# Fitting a nanobody to the helical face of AcpXL

How does a protein hold on to a surface that is both oily and acidic? The site considered here, on the acyl carrier protein AcpXL from Gammaproteobacteria, mixes exposed hydrophobic side chains with carboxylates. Covering the first sheds ordered water, while burying the second without a polar partner is costly.

The binder is a nanobody of 122 residues. Every structure and outcome below is a prediction of how well the two proteins fit, with no experiment behind it.

The target sequence: MTTLERLQALLVKHNQVTHGDLVPAASLEALGLDSMDTIDLLFNIEDEFNITVPRDQAPLKTLQDVVDYIDRLVSEQHVQPAIEERGP

The starting nanobody: QVQLVESGGGLVQAGGSLRLSCAASGSISFIHEMGWYRQAPGKQRELVAVILFLLEPKYADSVEGRSTISSDNAKNTVYLQLSSLKPEDTAVYYCNAKDVVERGSRDADDYWGQGTQVTVSS

This is the structural model for those sequences.
């Protein structure tokens, strides 16, 4: 699943939002999230993506901004060797 | 426990500007909301401006366009810049911070400063 798809699943599962509203340009405020909802989302993101989000993170305006930020944190925090193997 | 210390209040001429500061200290876990409320004599305490985690700041309609809230997270401090001050801005301004009790909880401790008087003369 893409980062966007995984984030959408978290929002549907843990927040009272409709999947159809979760387009990349959607504003977190327009989705009806309050600051407690954003903290819950942060914790869910940390668990889903196995990352730590800085507690002083500046506002993220759109769902795509959140996706880009997650991708950056995953890249920065997951030190992995190149994968050369081919499985069955 | 979190302690909030306000500064920057005082007497200002109408049309002037003021900058309020609030520094948080103590056993801080995760402040998800921090900002300013005010209470004029005979009125209910009302929101002025608040910084919200991951969201755009929120402003009361009465100060929108002439106030800016900002933070210095290295100092656990928020600032409120008020401009084009009017006599109706006269109030006690209170700093507020909401700190999450523990990870995964929707319980938060609600902290208030002592308040700082802002008086706007005509």
């Amino acid at each position: 699943m893409t980062t966007l798809e995984r984030l959408q699943a978290l929002l549907v599962k843990h927040n009272q939002v409709t999947h159809g509203d979760l387009v990349p340009a959607a504003s977190l405020e327009a989705l009806g999230l309050d600051s407690m909802d954003t903290i819950d989302l942060l914790f869910n993101i940390e668990d889903e993506f196995n990352i730590t989000v800085p507690r002083d993170q500046a506002p993220l305006k759109t769902l795509q901004d959140v996706v880009d930020y997650i991708d950056r944190l995953v890249s920065e925090q997951h030190v992995q060797p190149a994968i050369e193997e081919r499985g069955p | 426990q979190v302690q909030l210390v306000e500064s920057g209040g005082g007497l200002v001429q109408a049309g002037g500007s003021l900058r309020l500061s609030c520094a948080a200290s103590g056993s801080i876990s995760f402040i998800h909301e921090m900002g300013w409320y005010r209470q004029a004599p005979g009125k209910q305490r009302e929101l002025v401006a608040v910084i919200l985690f991951l969201l755009e700041p929120k402003y009361a309609d009465s100060v929108e366009g002439r106030s800016t809230i900002s933070s210095d997270n290295a100092k656990n401090t928020v600032y409120l810049q008020l401009s084009s001050l009017k006599p109706e801005d006269t109030a006690v301004y209170y700093c507020n911070a909401k700190d999450v009790v523990e990870r995964g909880s929707r319980d938060a401790d609600d902290y208030w400063g002592q308040g700082t008087q802002v008086t706007v003369s005509s």

Residues are numbered sequentially along each chain, without an antibody numbering scheme. Substitutions are always in the binder. Each design is built from, and compared with, the reference: the best design so far, initially the starting nanobody.

## The CDR2 loop and the acidic rim

How does Leu55 to Val change affinity for the target? It probably lowers it. In CDR2, the binder's Leu55 rests against target Leu28, Glu29, Asp34 and Thr38, whereas the valine design has no reliable docking position. A shorter side chain, branched close to the backbone, may be unable to span that patch. Leucine stays.

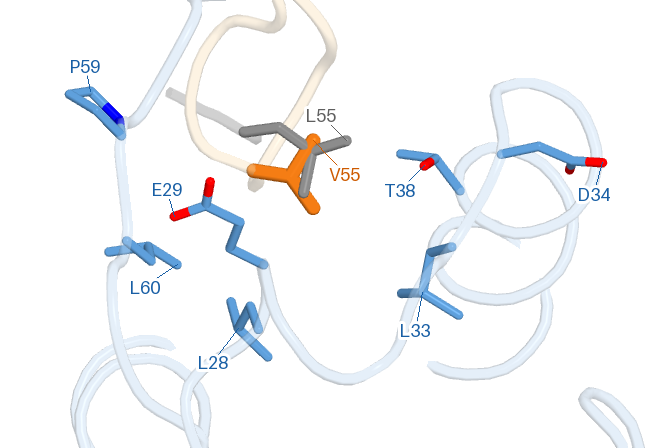
Leu55 to Val near target Leu28, Glu29, Asp34 and Thr38, with the old side chain in gray, the new one in orange and target residues in blue. The close-ups each come from a single predicted structure, whose polar contacts are dashed; the text counts only contacts that most of the models share.

If a variant with Glu33 to Thr and Arg103 to Met were made, would it lose its grip? Yes, the predicted grip loosens sharply. The binder's Glu33, in CDR1, only grazes target Ser35. Its Arg103, in CDR3, lies against target Phe43, hydrogen-bonds to that residue's backbone and pairs with target Asp47. Methionine lacks the charge for that pairing, but no dependable complex emerges, and either substitution could be responsible. Neither is kept.

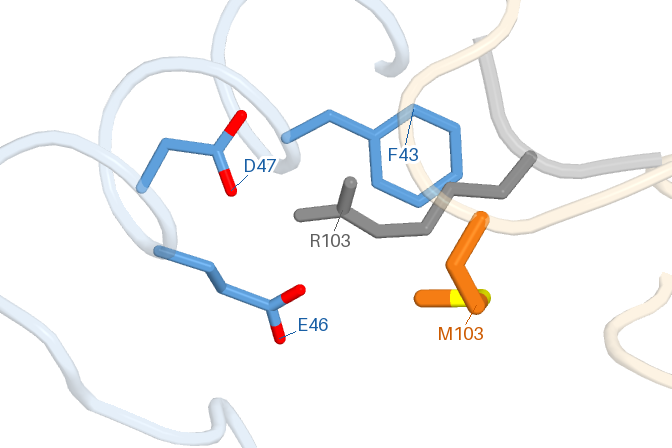
Arg103 to Met beside target Phe43, Glu46 and Asp47.

Does the Arg103 to Asp variant bind more tightly or more loosely than the reference? More loosely, by prediction. The aspartate makes no lasting contact where arginine engaged target Phe43 and Asp47. A short, negative side chain is probably a poor match for this acidic end of the helix, and arginine remains.

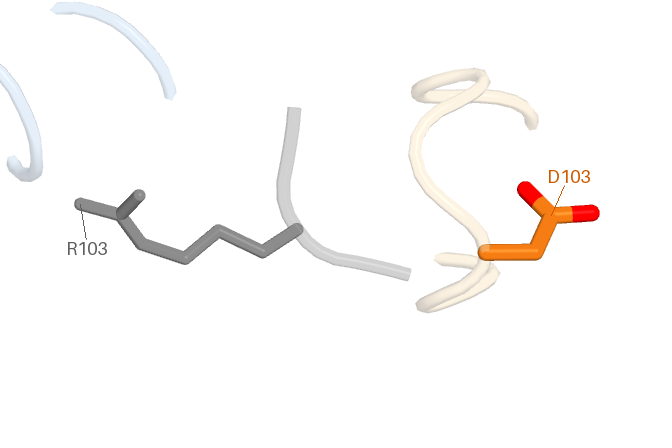
Arg103 to Asp, with the old binder overlaid on the new pose and no target residue near enough to draw.

## Along the helix from target Ser35 to Phe43

Could Phe53 to His cost the binder some of its grip? No, the modelled grip tightens. Like phenylalanine, this CDR2 histidine sits against target Thr38, Ile39 and Leu42 and bonds to Thr38 through its backbone. Its ring adds a hydrogen bond to Thr38, which plausibly explains the gain. Elsewhere, binder Leu55 picks up target Ser35, while binder Val100 leaves target Ile39. This design becomes the reference.

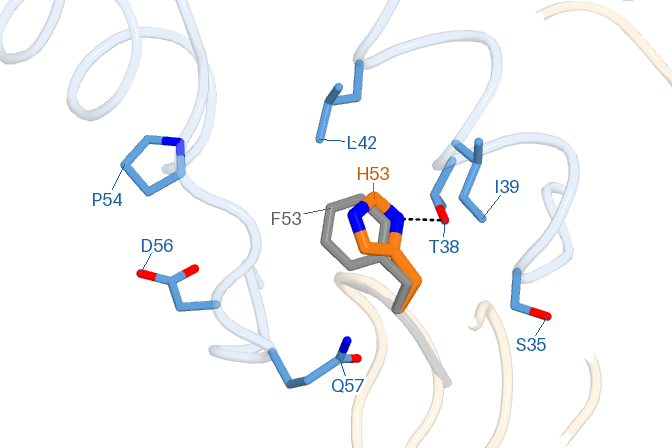
Phe53 to His among target Thr38, Ile39, Leu42 and Gln57.

Is it true that His32 to Gln with Arg106 to Lys would leave binding unaffected? No, predicted binding drops steeply. The binder's His32, in CDR1, hydrogen-bonds to target Ser35 and covers Met36 and Ile39. Its Arg106, in CDR3, forms salt bridges with target Asp34, Asp37 and Asp40. The replacements preserve polarity and charge but lose the flat ring and the broad guanidinium group. With no credible pose, the cost cannot be divided between them, and both are dropped.

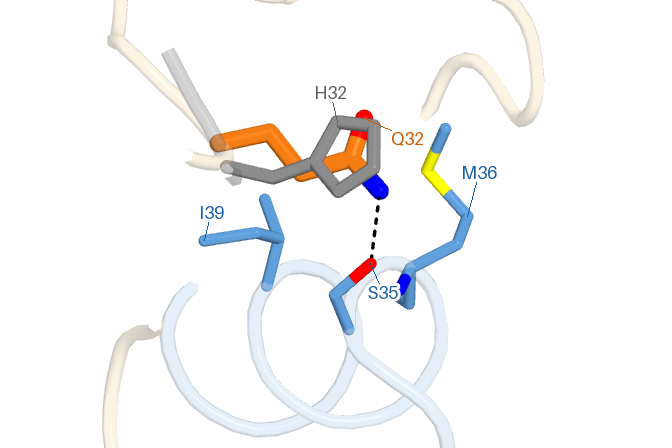
His32 to Gln beside target Ser35, Met36 and Ile39.

How do Leu55 to Phe and Gly104 to Gln change affinity? They probably lower it a great deal. The binder's Leu55 fits the patch around target Leu28 and Thr38, while its Gly104, in CDR3, merely brushes target Asp40 and Phe43. Both substitutions add bulk, and the complex no longer settles convincingly. Crowding is possible but unproven, and the reference stands.

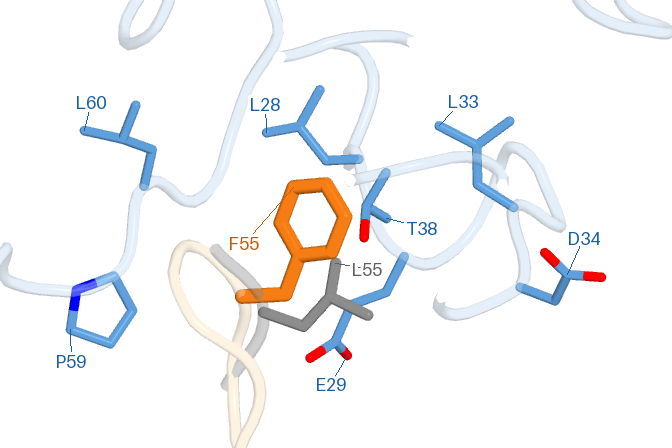
Leu55 to Phe near target Leu28, Glu29, Asp34 and Thr38.

Would an Arg106 to Ala variant lose its hold on the target? Yes, its hold is expected to loosen. The salt bridges to target Asp34, Asp37 and Asp40 vanish, leaving a faint touch on Met36. That cluster of acids appears to need a long, positive partner, so arginine is retained.

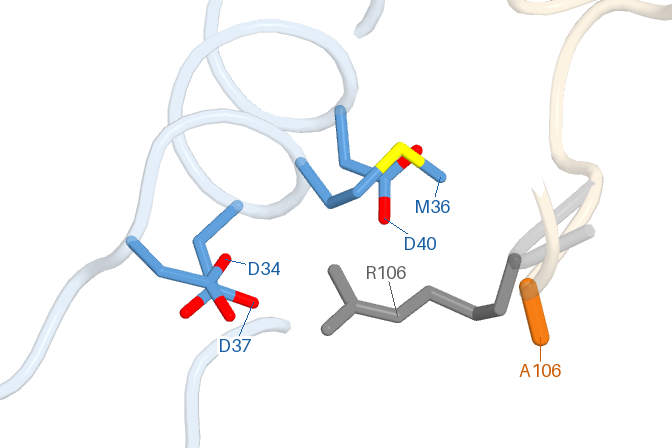
Arg106 to Ala facing target Asp34, Met36, Asp37 and Asp40.

Does a variant with Leu55 to Ala and Ser105 to Gly bind more tightly or more loosely? Much more loosely, in the prediction. Alanine removes most of the side chain that meets target Leu28 and Thr38. The binder's Ser105 hardly reaches target Met36, but glycine could make CDR3 floppier. No trustworthy pose remains to distinguish these explanations, and the pair is discarded.

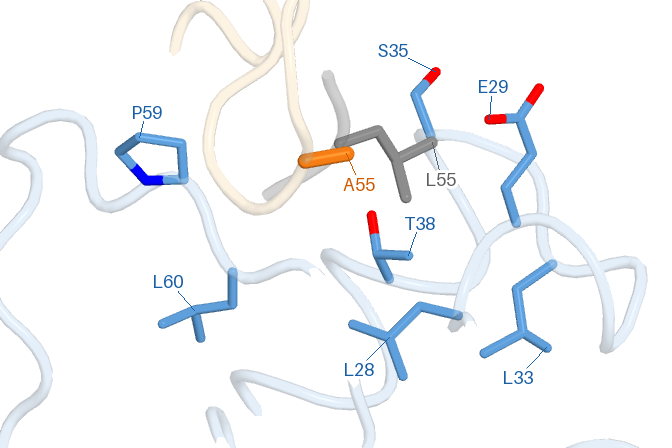
Leu55 to Ala near target Leu28, Glu29, Ser35 and Thr38.

Could Phe30 to Trp with Gly104 to Lys weaken the grip? No, the computed grip tightens. In CDR1, tryptophan sets a larger ring against the same target residues as phenylalanine: Ile39, Leu42, Phe43 and Arg55. Lysine reaches where glycine could not, lying along target Phe43 and Asn44, hydrogen-bonding to Asn44 and pairing with Asp47. The binder's Ile28 backbone also gains a bond to target Arg55, and its His53 gains one to target Gln57. Either substitution or both may be helping, and both enter the reference.

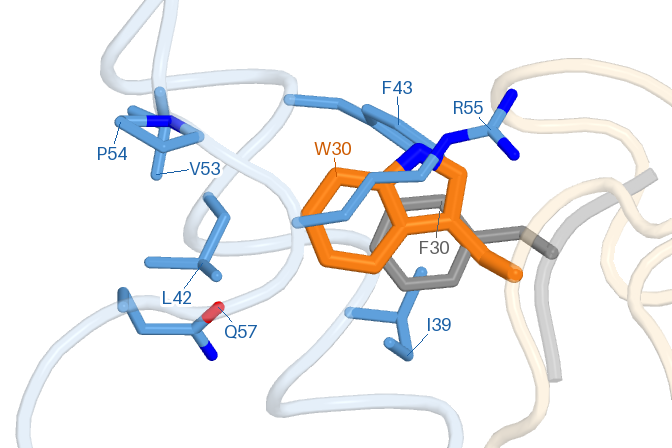
Phe30 to Trp among target Ile39, Leu42, Phe43 and Arg55.

## Where CDR1 and CDR2 meet the target

Is it true that Glu33 to Asp would leave binding unaffected? No, modelled binding falls sharply. Aspartate actually forms a hydrogen bond to target Ser35, which glutamate only skimmed. However, the backbones of binder Ile28 and Ser29 lose their bonds to target Arg55, and that of binder His32 loses its bond to target Ser35. The shorter side chain may shift CDR1 as a whole. Glutamate stays.

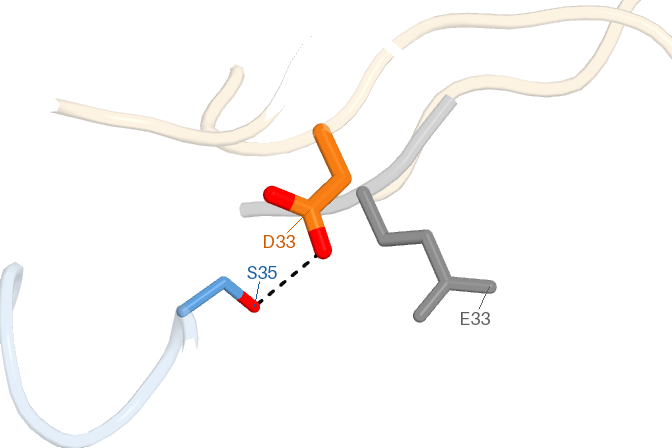
Glu33 to Asp beside target Ser35.

How do His32 to Ala and His53 to Phe change affinity? They probably lower it. Alanine gives up the hydrogen bonds to target Ser35 and scarcely reaches Met36 or Ile39. Phenylalanine preserves the packing and backbone bond at position 53 but loses the side-chain bonds to target Thr38 and Gln57. Binder Glu33 now bonds to target Ser35, apparently without making up the difference. Both histidines remain.

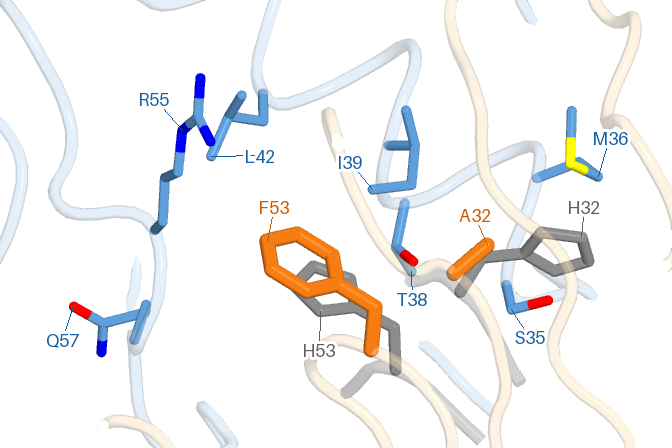
His32 to Ala and His53 to Phe near target Ser35, Thr38, Ile39 and Gln57.

If a variant with Leu54 to Phe and Leu55 to Val were made, would its grip slip? Yes, it is predicted to loosen. The binder's Leu54 nestles among target Leu28, Thr38, Leu42 and Leu60. Phenylalanine shifts toward target Leu41, Ile45 and Gln57, keeping Leu42 and bonding to the Leu60 backbone. Valine holds only target Leu28, and CDR1 loses backbone bonds. Since valine alone scored poorly earlier, phenylalanine need not be at fault. Neither is adopted.

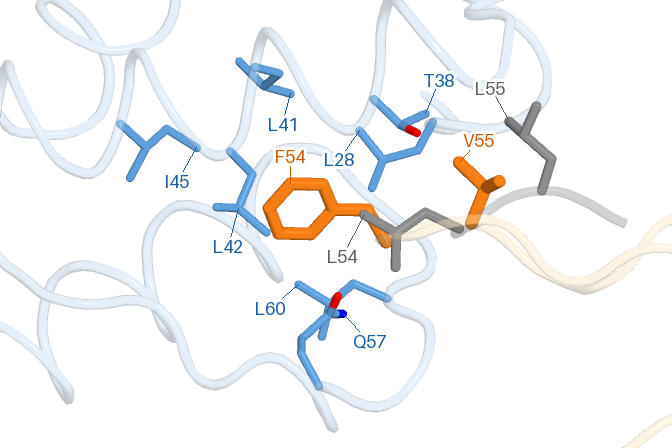
Leu54 to Phe and Leu55 to Val near target Leu28, Leu41, Leu42 and Leu60.

Does His32 to Ala on its own bind more tightly or more loosely than the reference? More loosely, according to the model. Alanine still meets target Ile39 but abandons Ser35 and Met36, and CDR1 loses its backbone bonds to target Arg55. A ring here may help seat the whole loop, so histidine stays.

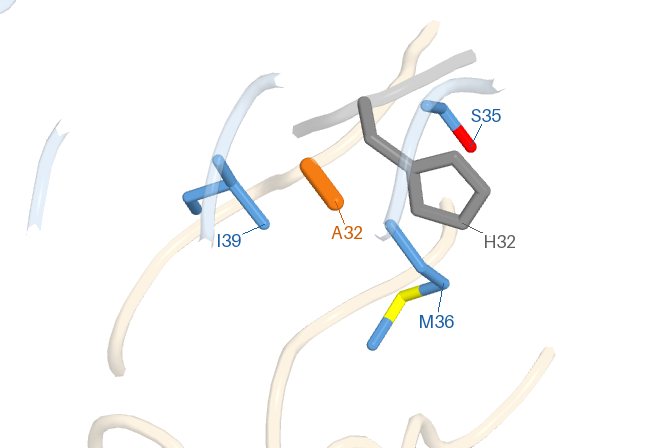
His32 to Ala beside target Ser35, Met36 and Ile39.

Could Ile28 to Ala with Ile31 to Asn cost the binder its grip? Yes, the predicted grip loosens greatly. Position 28 loses its backbone bond to target Arg55, and position 31 its faint contact with target Ile39. Binder His32 also loses packing on target Ser35, and binder His53 a bond to target Thr38. The isoleucines offer the target little directly, so one or both may support the shape of CDR1. They are left in place.

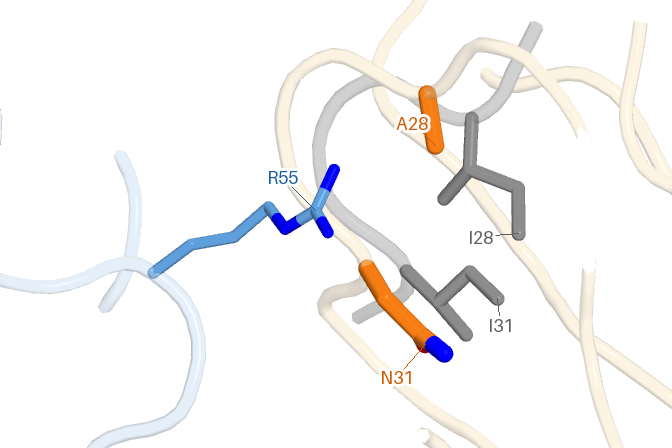
Ile28 to Ala and Ile31 to Asn, with target Arg55.

Is it true that Glu33 to Val would make no difference? No, computed binding drops heavily, and the design finds no convincing pose. The glutamate's slight contact with target Ser35 does not explain this. As aspartate also fares badly, the full glutamate side chain may matter to the binder's own structure. It is retained.

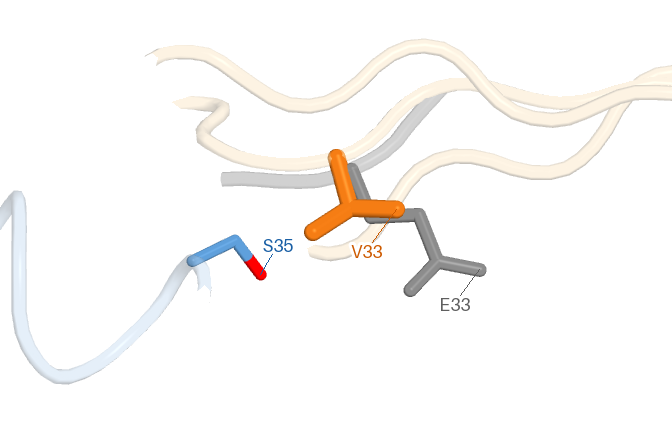
Glu33 to Val beside target Ser35, with the variant overlaid on the earlier design's pose.

## The aspartate cluster and the hydrophobic face

How does Arg106 to Tyr change affinity? It probably lowers it substantially. Tyrosine makes no steady contact where arginine bridged target Asp34, Asp37 and Asp40, and binder Arg103 loses a salt bridge to target Glu46. Bulk and a hydroxyl seem no replacement for positive charge. The reference is unchanged.

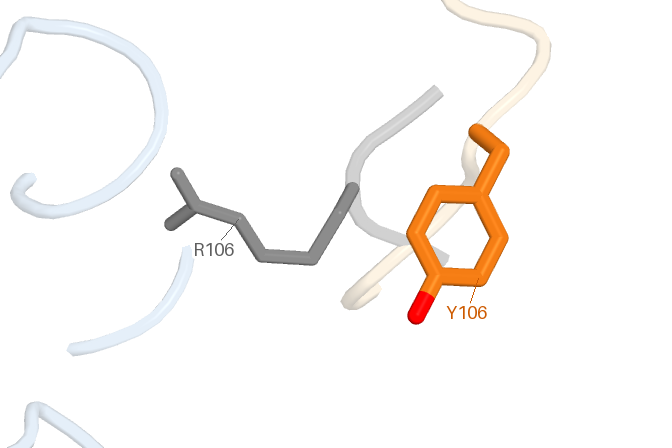
Arg106 to Tyr, with the old binder overlaid on the new pose and no target residue close enough to show.

Would a variant with His32 to Phe and His53 to Ile lose its hold? No, its predicted hold is about the same. Phenylalanine still covers target Ser35, Met36 and Ile39, while isoleucine meets Ile39 and Leu42 and keeps the backbone bond to Thr38. The histidines' side-chain hydrogen bonds disappear, but binder Glu33 bonds to target Ser35 and binder Leu54 to the backbone of target Leu60. These gains and the hydrophobic packing may compensate. The reference keeps its place.

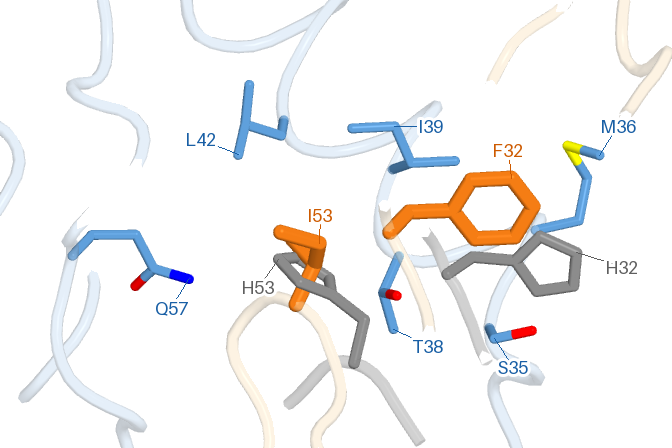
His32 to Phe and His53 to Ile near target Ser35, Met36, Thr38, Ile39 and Leu42.

Does a variant with Ser29 to Phe and Asp107 to Glu bind more tightly or more loosely? More tightly, by prediction. In CDR1, phenylalanine keeps serine's backbone bond to target Arg55 and adds packing against target Phe43. In CDR3, glutamate only grazes target Met36, as aspartate did. Binder Ile28 loses its bond to target Arg55, and binder Arg106 its bridge to target Asp34. The new aromatic contact is a plausible benefit, though it is never tested alone. Both substitutions are kept.

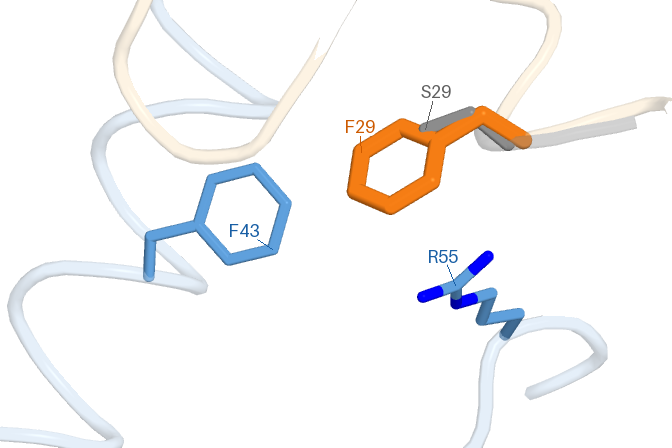
Ser29 to Phe beside target Phe43 and Arg55.

## What AcpXL asks of a binder

That last design is the best overall, with a confidently modelled interface and far better predicted binding than the start. It carries Ser29 to Phe, Phe30 to Trp, Phe53 to His, Gly104 to Lys and Asp107 to Glu.

Its sequence: QVQLVESGGGLVQAGGSLRLSCAASGSIFWIHEMGWYRQAPGKQRELVAVILHLLEPKYADSVEGRSTISSDNAKNTVYLQLSSLKPEDTAVYYCNAKDVVERKSREADDYWGQGTQVTVSS

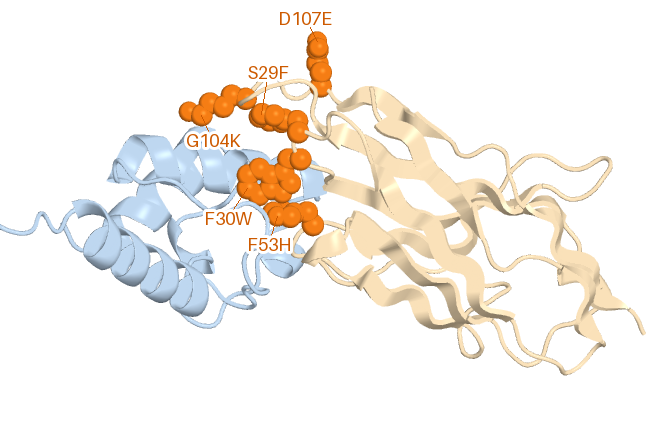
The final complex, with the target in pale blue, the binder in pale orange and side chains that differ from the start as orange spheres.

The predictions favor hydrophobic cover in the middle of this site and positive charge at its edge. Aromatics at binder positions 29 and 30 cover target Phe43, with Trp30 extending over Ile39 and Leu42. Binder Leu54 and Leu55 fit around target Leu28 and Thr38. Histidines at binder positions 32 and 53 combine packing with hydrogen bonds to target Ser35 and Thr38, although phenylalanine and isoleucine together do about as well.

In CDR3, the models favor long, positive side chains: Arg103 and Lys104 toward target Asp47, and Arg106 toward target Asp37 and Asp40. They argue against removing the charge at binder position 103 or 106, shrinking His32 or Leu55, and replacing Glu33 or the Ile28 and Ile31 pair, which seem to matter more than their sparse contacts suggest.